# Side-chain edits in a minibinder against a DUF4177 protein

The target is a DUF4177 domain-containing protein from Bacillota, possibly just one domain of it. The site lies mostly on its β-strands, which an 88-residue minibinder meets with a strand, two helices and nearby loops.

Target sequence: MEIWEYKTIKFGTDGYLGGVVNTQKYEAQLNSLGADGWELVSVVSSNQHHGASREIVSVLKRTKLTQ

Starting binder: SIQEVTVTAEGESGRIRGAVTIILALIEAGEGFSDENKKKLILGALKAFFPKVSEKNKEKVAEIVVRKGKSIKKSELLKRLEEIAARQ

Computed backbone of the complex, before any changes:
């Protein structure tokens, strides 16, 4: 029996640095999710304006076996 | 700030229902994105849930989802996903 989990996350600005996404925090969250077995399968950001993204939406998946 | 939605999908029907939940969550998450980026977001989910479905059929569903946005009904989305999944 195959069980899948799917997750969406929206990573926004939290008001930090005038509405610019903190890539360091985003990378840390991805690494934490990766340590829990999550595979990143889709990423879409808002279009950059002035060279910075304001929001990142990610879709992740992992397989989960019953114990 | 971080908003997240997680679903567990067991079997084909669970996968289809999970896709409905994730796509509805992506409509909310993609609010304010351009129509092009909203479509990419929905297509990404469809590729993850339905890798065997043709790109043409995924694109048709994504276009409907972007056009209707928050006014799409859960039952309509479920029916459309069931239809493209059955065409394998």

All structures and binding effects described here come from computation, and none from measurement. Each trial edits the best design so far, called the template, and is compared with it.

## Trial 1: I22V

Q: Binder I22, in the first helix, rests against target Y6 and T8. What does valine do here?

A: It is expected to reduce affinity sharply, and the template stays. The binder cannot be placed reliably, so the cause is uncertain, though the missing methyl group may leave a gap.

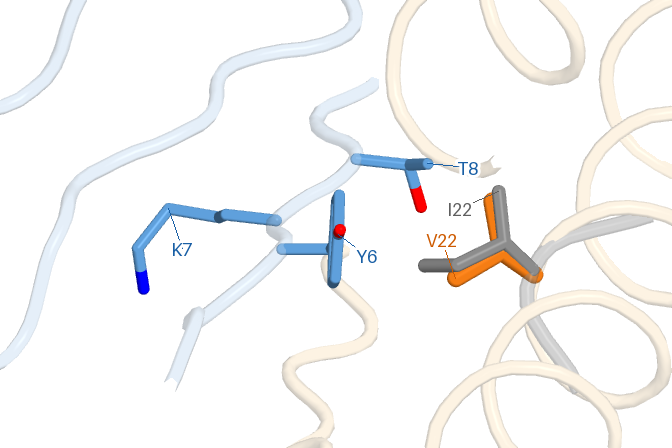
I22V near target Y6, K7 and T8, with the old side chain gray, the new one orange and target residues blue. Here and below, any dashes link polar atoms that lie close in one sampled model; some don't hold up in repeat predictions, and the text doesn't count them.

## Trial 2: E10L

Q: E10, on the binder's strand, lies against target M1 and I3. How does leucine fare?

A: A large drop in affinity is expected, so E10 remains. No dependable bound structure emerges to explain it, but hydrophobic neighbors alone seem a poor guide to what belongs here.

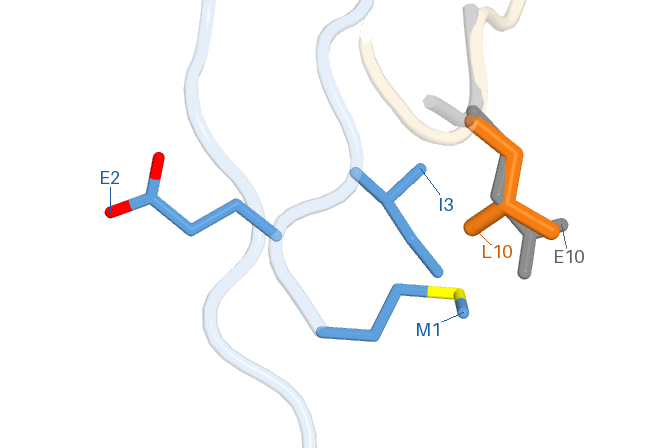
E10L beside target M1, E2 and I3.

## Trial 3: S1D and E28P

Q: The binder's terminal S1 hydrogen-bonds with target G12 and D14, while E28 in the first helix grazes target K10. What if they become aspartate and proline?

A: The pair is expected to reduce affinity greatly and is dropped. Its placement is uncertain. Aspartate might repel target D14, or proline might disrupt the helix.

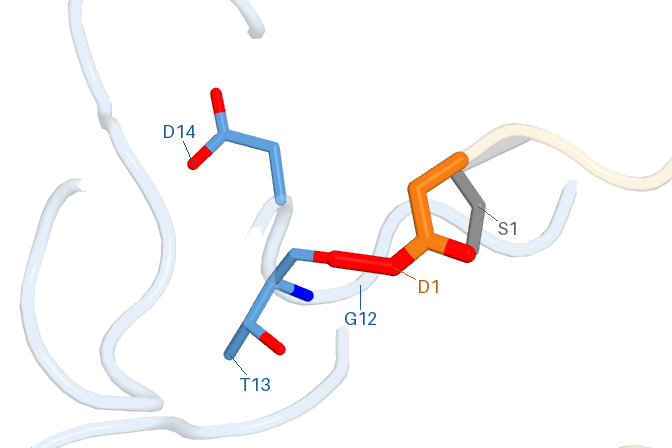
S1D with target G12, T13 and D14.

## Trial 4: A9Y and I22W

Q: Binder A9 pairs its backbone with target W4 and, like binder I22, touches target Y6. What follows from tyrosine at 9 and tryptophan at 22?

A: Expected affinity falls steeply, and neither edit is kept. No reliable arrangement appears, perhaps because large rings crowd target Y6.

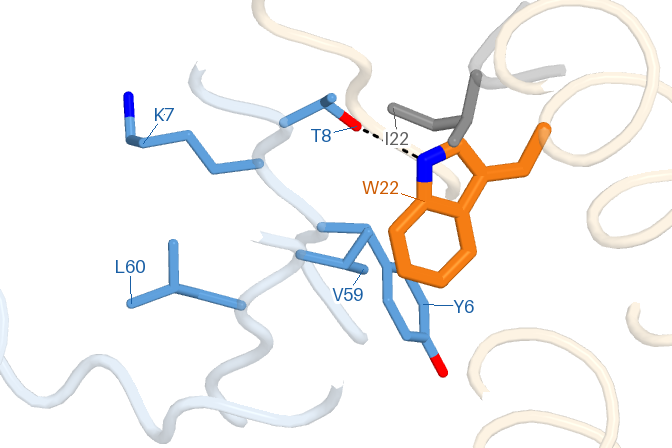
I22W amid target Y6, K7, T8, V59 and L60.

## Trial 5: L26K

Q: L26, in the binder's first helix, contacts target T8 and V59. How does lysine compare?

A: It is expected to reduce affinity severely, so leucine stays. The bound position is unresolved, but burying a charge beside a valine is probably costly.

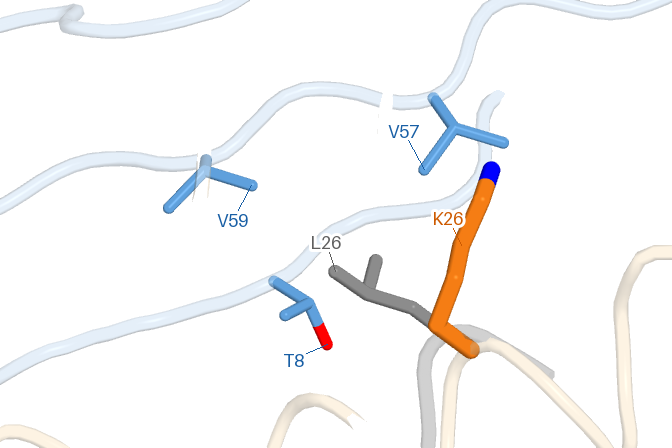
L26K, overlaid on the template's pose, with target T8, V57 and V59.

## Trial 6: E4V and V5K

Q: On the binder's strand, E4 forms a salt bridge with target K7 and touches target I9, while V5 pairs with target T8. What do valine at 4 and lysine at 5 bring?

A: Together they are expected to reduce affinity heavily and are set aside. No trustworthy complex results. Valine cannot form the salt bridge, and added positive charge may suit this lysine-bearing target strand poorly.

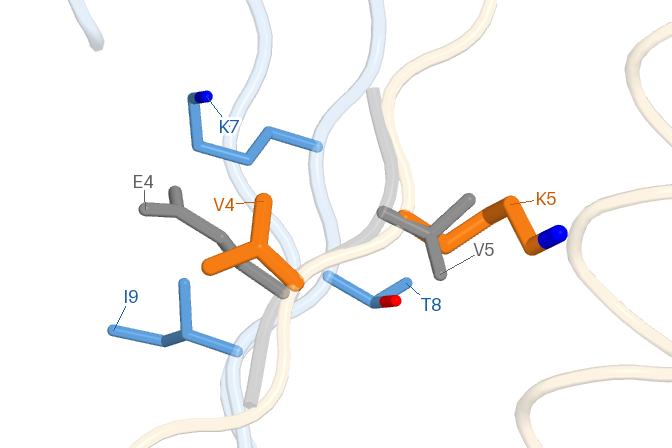
E4V and V5K opposite target K7, T8 and I9.

## Trial 7: R15M

Q: Binder R15, in the first helix, only brushes target Y6. What happens with methionine?

A: The edit is expected to reduce affinity, and arginine remains. Methionine also brushes that ring, but binder A9 loses contact with it, suggesting an indirect effect on packing.

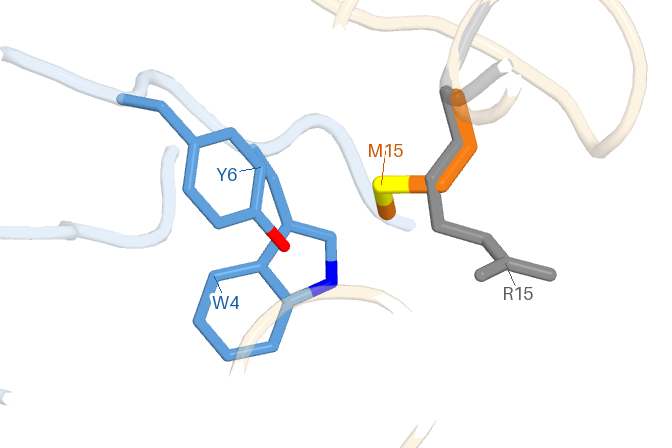
R15M near target W4 and Y6.

## Trial 8: V5L and T6E

Q: Binder V5 pairs with the backbone of target T8, and its strand neighbor T6 hydrogen-bonds to target K7. How do leucine at 5 and glutamate at 6 perform?

A: Much weaker affinity is expected, leaving the template unchanged. The binder finds no clear placement. Both edits remove β-branched residues, which favor strands, so the pairing may suffer.

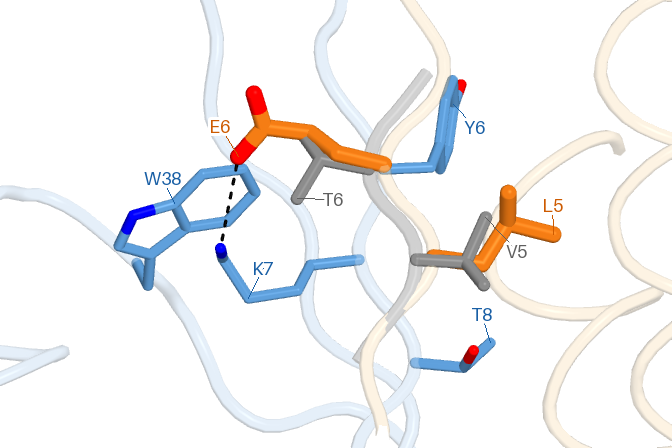
V5L and T6E with target Y6, K7, T8 and W38.

## Trial 9: Q3W and G30L

Q: Binder loop residue Q3 pairs with the backbone of target K10, while G30 in the first helix has no lasting target contact. What about tryptophan at 3 and leucine at 30?

A: The pair is expected to enhance affinity and enters the template. W3 keeps the backbone bond and leans on target T8 and K10, while L30 reaches target V57. Added nonpolar contact or a steadier helix could be responsible, though neither edit is tested alone.

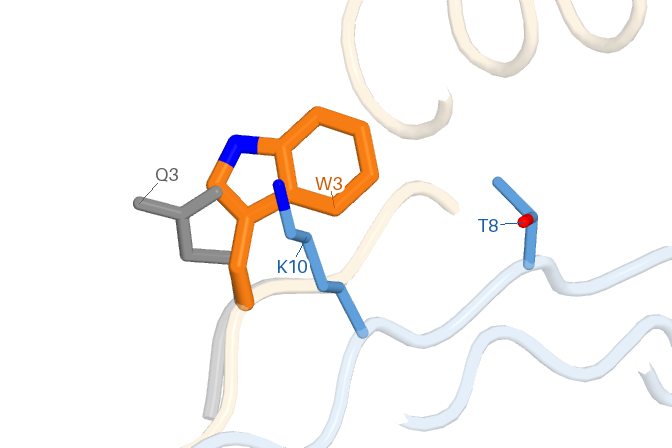
Q3W beside target T8 and K10.

## Trial 10: F49L

Q: F49, in the binder's second helix, sits against target Y6. What is the effect of leucine?

A: It is expected to reduce affinity markedly, so F49 stays. Leucine still touches target Y6, but binder V7 and A9 no longer do. The aromatic ring probably organizes the surrounding cluster.

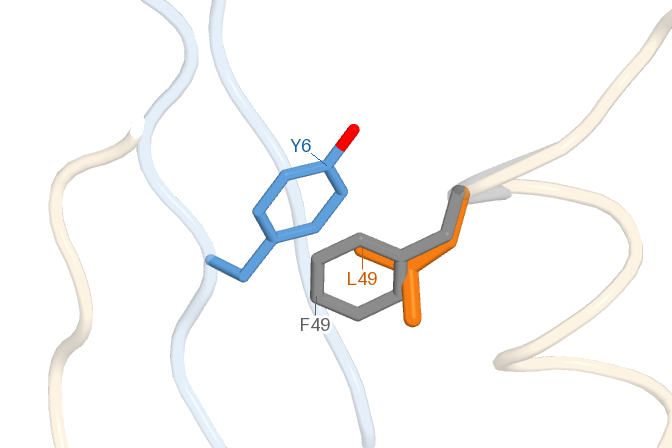
F49L next to target Y6.

## Trial 11: V5S and E10D

Q: Binder V5 now both pairs with and rests on target T8, and binder E10 touches target I3. What if these strand residues become serine and aspartate?

A: Affinity is expected to drop substantially, and both edits are discarded. S5 keeps only the backbone bond, and D10 contacts target M1 instead. Thinner packing and lower strand propensity are plausible causes.

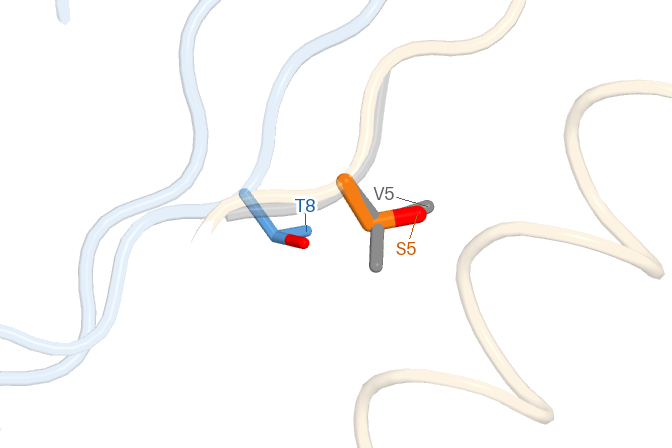
V5S opposite target T8.

## Trial 12: A29M

Q: Binder A29, in the first helix, touches target V57 and hydrogen-bonds through its backbone to target K10. How does methionine fare?

A: It is expected to enhance affinity and is carried forward. M29 retains those contacts and also lies along target T8 and K10. Its flexible nonpolar chain likely fills space that alanine leaves open.

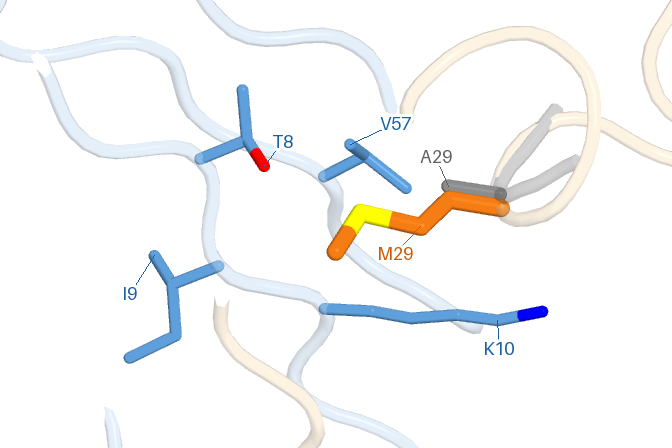
A29M with target T8, I9, K10 and V57.

## Trial 13: F33I and F49Y

Q: Binder loop residue F33 covers target V44, S45, S46, E55 and V57, and binder F49 meets target Y6. What do isoleucine at 33 and tyrosine at 49 do?

A: They are expected to reduce affinity strongly, so both phenylalanines remain. I33 merely skims target V44 and V57, while Y49 still meets target Y6. Lost coverage at 33 is a likely cause, though the new hydroxyl may also matter.

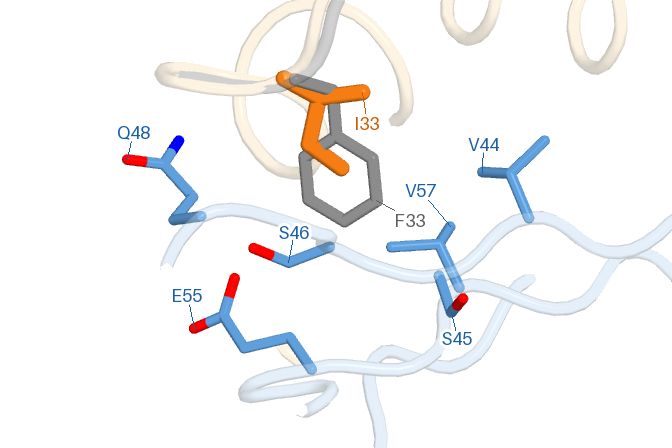
F33I near target V44, S45, S46, Q48, E55 and V57.

## Trial 14: V7M and N37V

Q: Binder strand residue V7 pairs with and touches target Y6. In the second helix, binder N37 contacts target V44 and hydrogen-bonds to the backbone of target S45. What comes of methionine at 7 and valine at 37?

A: A large loss of affinity is expected, and the template stands. M7 keeps its contacts, but V37 lacks the hydrogen bond, and binder A9 and A48 lose touch with target Y6. Either disturbance could contribute.

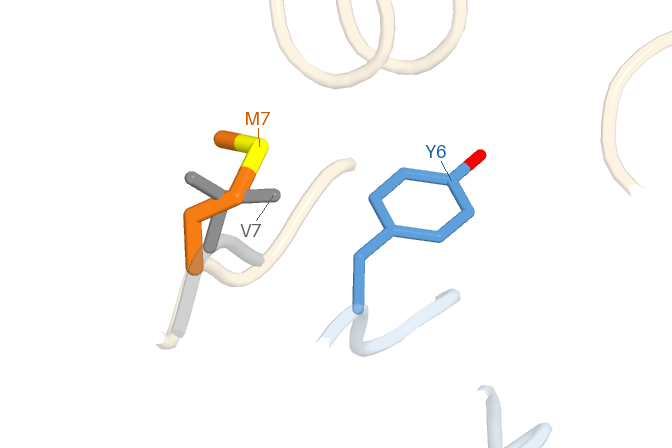
V7M beside target Y6.

## Trial 15: W3Q and A85V

Q: Binder W3 pairs with and rests against target K10, while A85 in the fourth helix makes no consistent target contact. What if 3 returns to glutamine and 85 becomes valine?

A: This is expected to enhance affinity, and both edits join the template. Q3 keeps just the backbone bond, and V85 stays off the target. The contacts do not explain the gain.

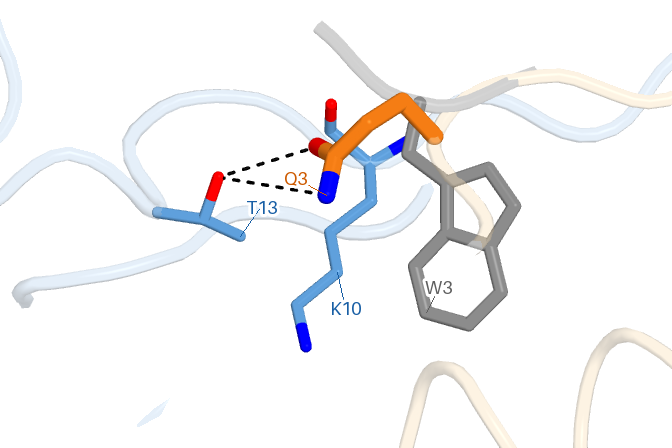
W3Q with target K10 and T13.

## Trial 16: L41Q

Q: L41, in the binder's second helix, nestles among target S42, V43, V44, V57 and V59. How does glutamine compare?

A: Expected affinity is about the same, and the template keeps leucine. Q41 loses target V43 but hydrogen-bonds to the backbone and side chain of target S42, which may offset the lost packing.

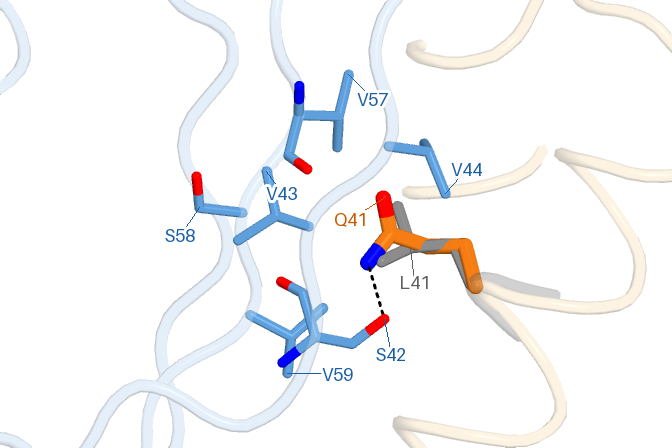
L41Q among target S42, V43, V44, V57, S58 and V59.

## Trial 17: F33D and L41V

Q: Binder F33 and L41 both cover the patch around target V44 and V57. What results from aspartate at 33 and valine at 41?

A: The pair is expected to reduce affinity and is not kept. D33 hydrogen-bonds to target S46, while V41 touches target V44 and makes a backbone hydrogen bond with target S42. Both lose target V57, and the polar bonds probably cannot repay the lost coverage.

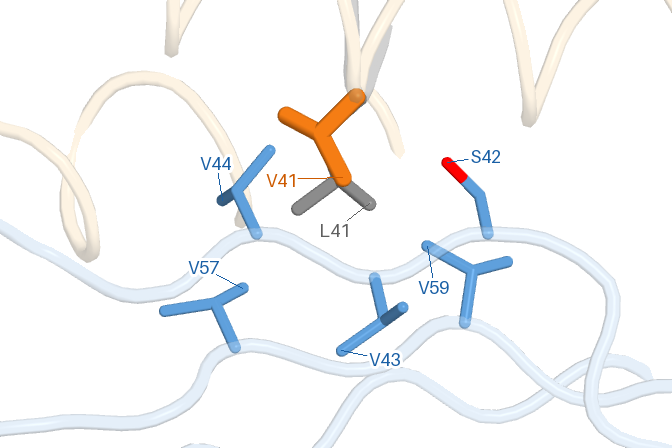
L41V with target S42, V43, V44, V57 and V59.

## The resulting design

The best design carries A29M, G30L and A85V, and its predicted affinity is far above that of the starting binder.

Final binder: SIQEVTVTAEGESGRIRGAVTIILALIEMLEGFSDENKKKLILGALKAFFPKVSEKNKEKVAEIVVRKGKSIKKSELLKRLEEIVARQ

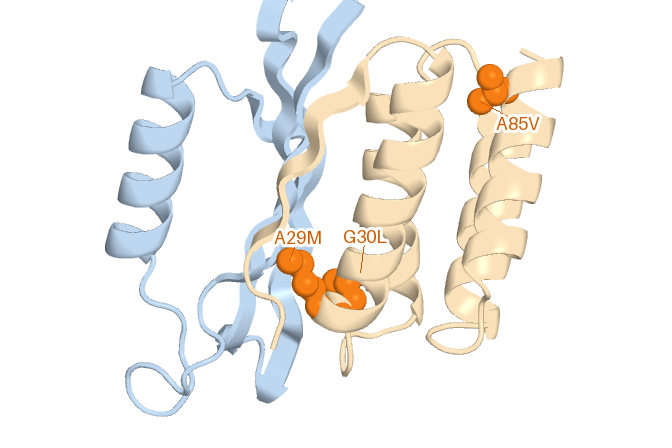
The final complex, with the target pale blue, the binder pale orange and side chains that differ from the start as orange spheres.

## What this target wants from a binder

The predictions favor a binder strand that pairs with target W4, Y6, T8 and K10. They prefer β-branched residues at binder positions 5 to 7 and glutamates at 4 and 10, though much of that evidence comes from paired edits.

Around target Y6, they favor a close fit from binder A9, I22 and aromatic F49, with R15 retained nearby. Over target V44, V57 and V59, they favor sizable nonpolar side chains: binder L26, M29, L30, F33 and L41. Position 41 also accepts a glutamine that hydrogen-bonds to target S42.

The modelled results argue against shrinking binder positions 22 or 49 and against lysine at 26. Less directly, they discourage crowding target Y6, losing the ring at binder position 33 and placing proline in the first helix.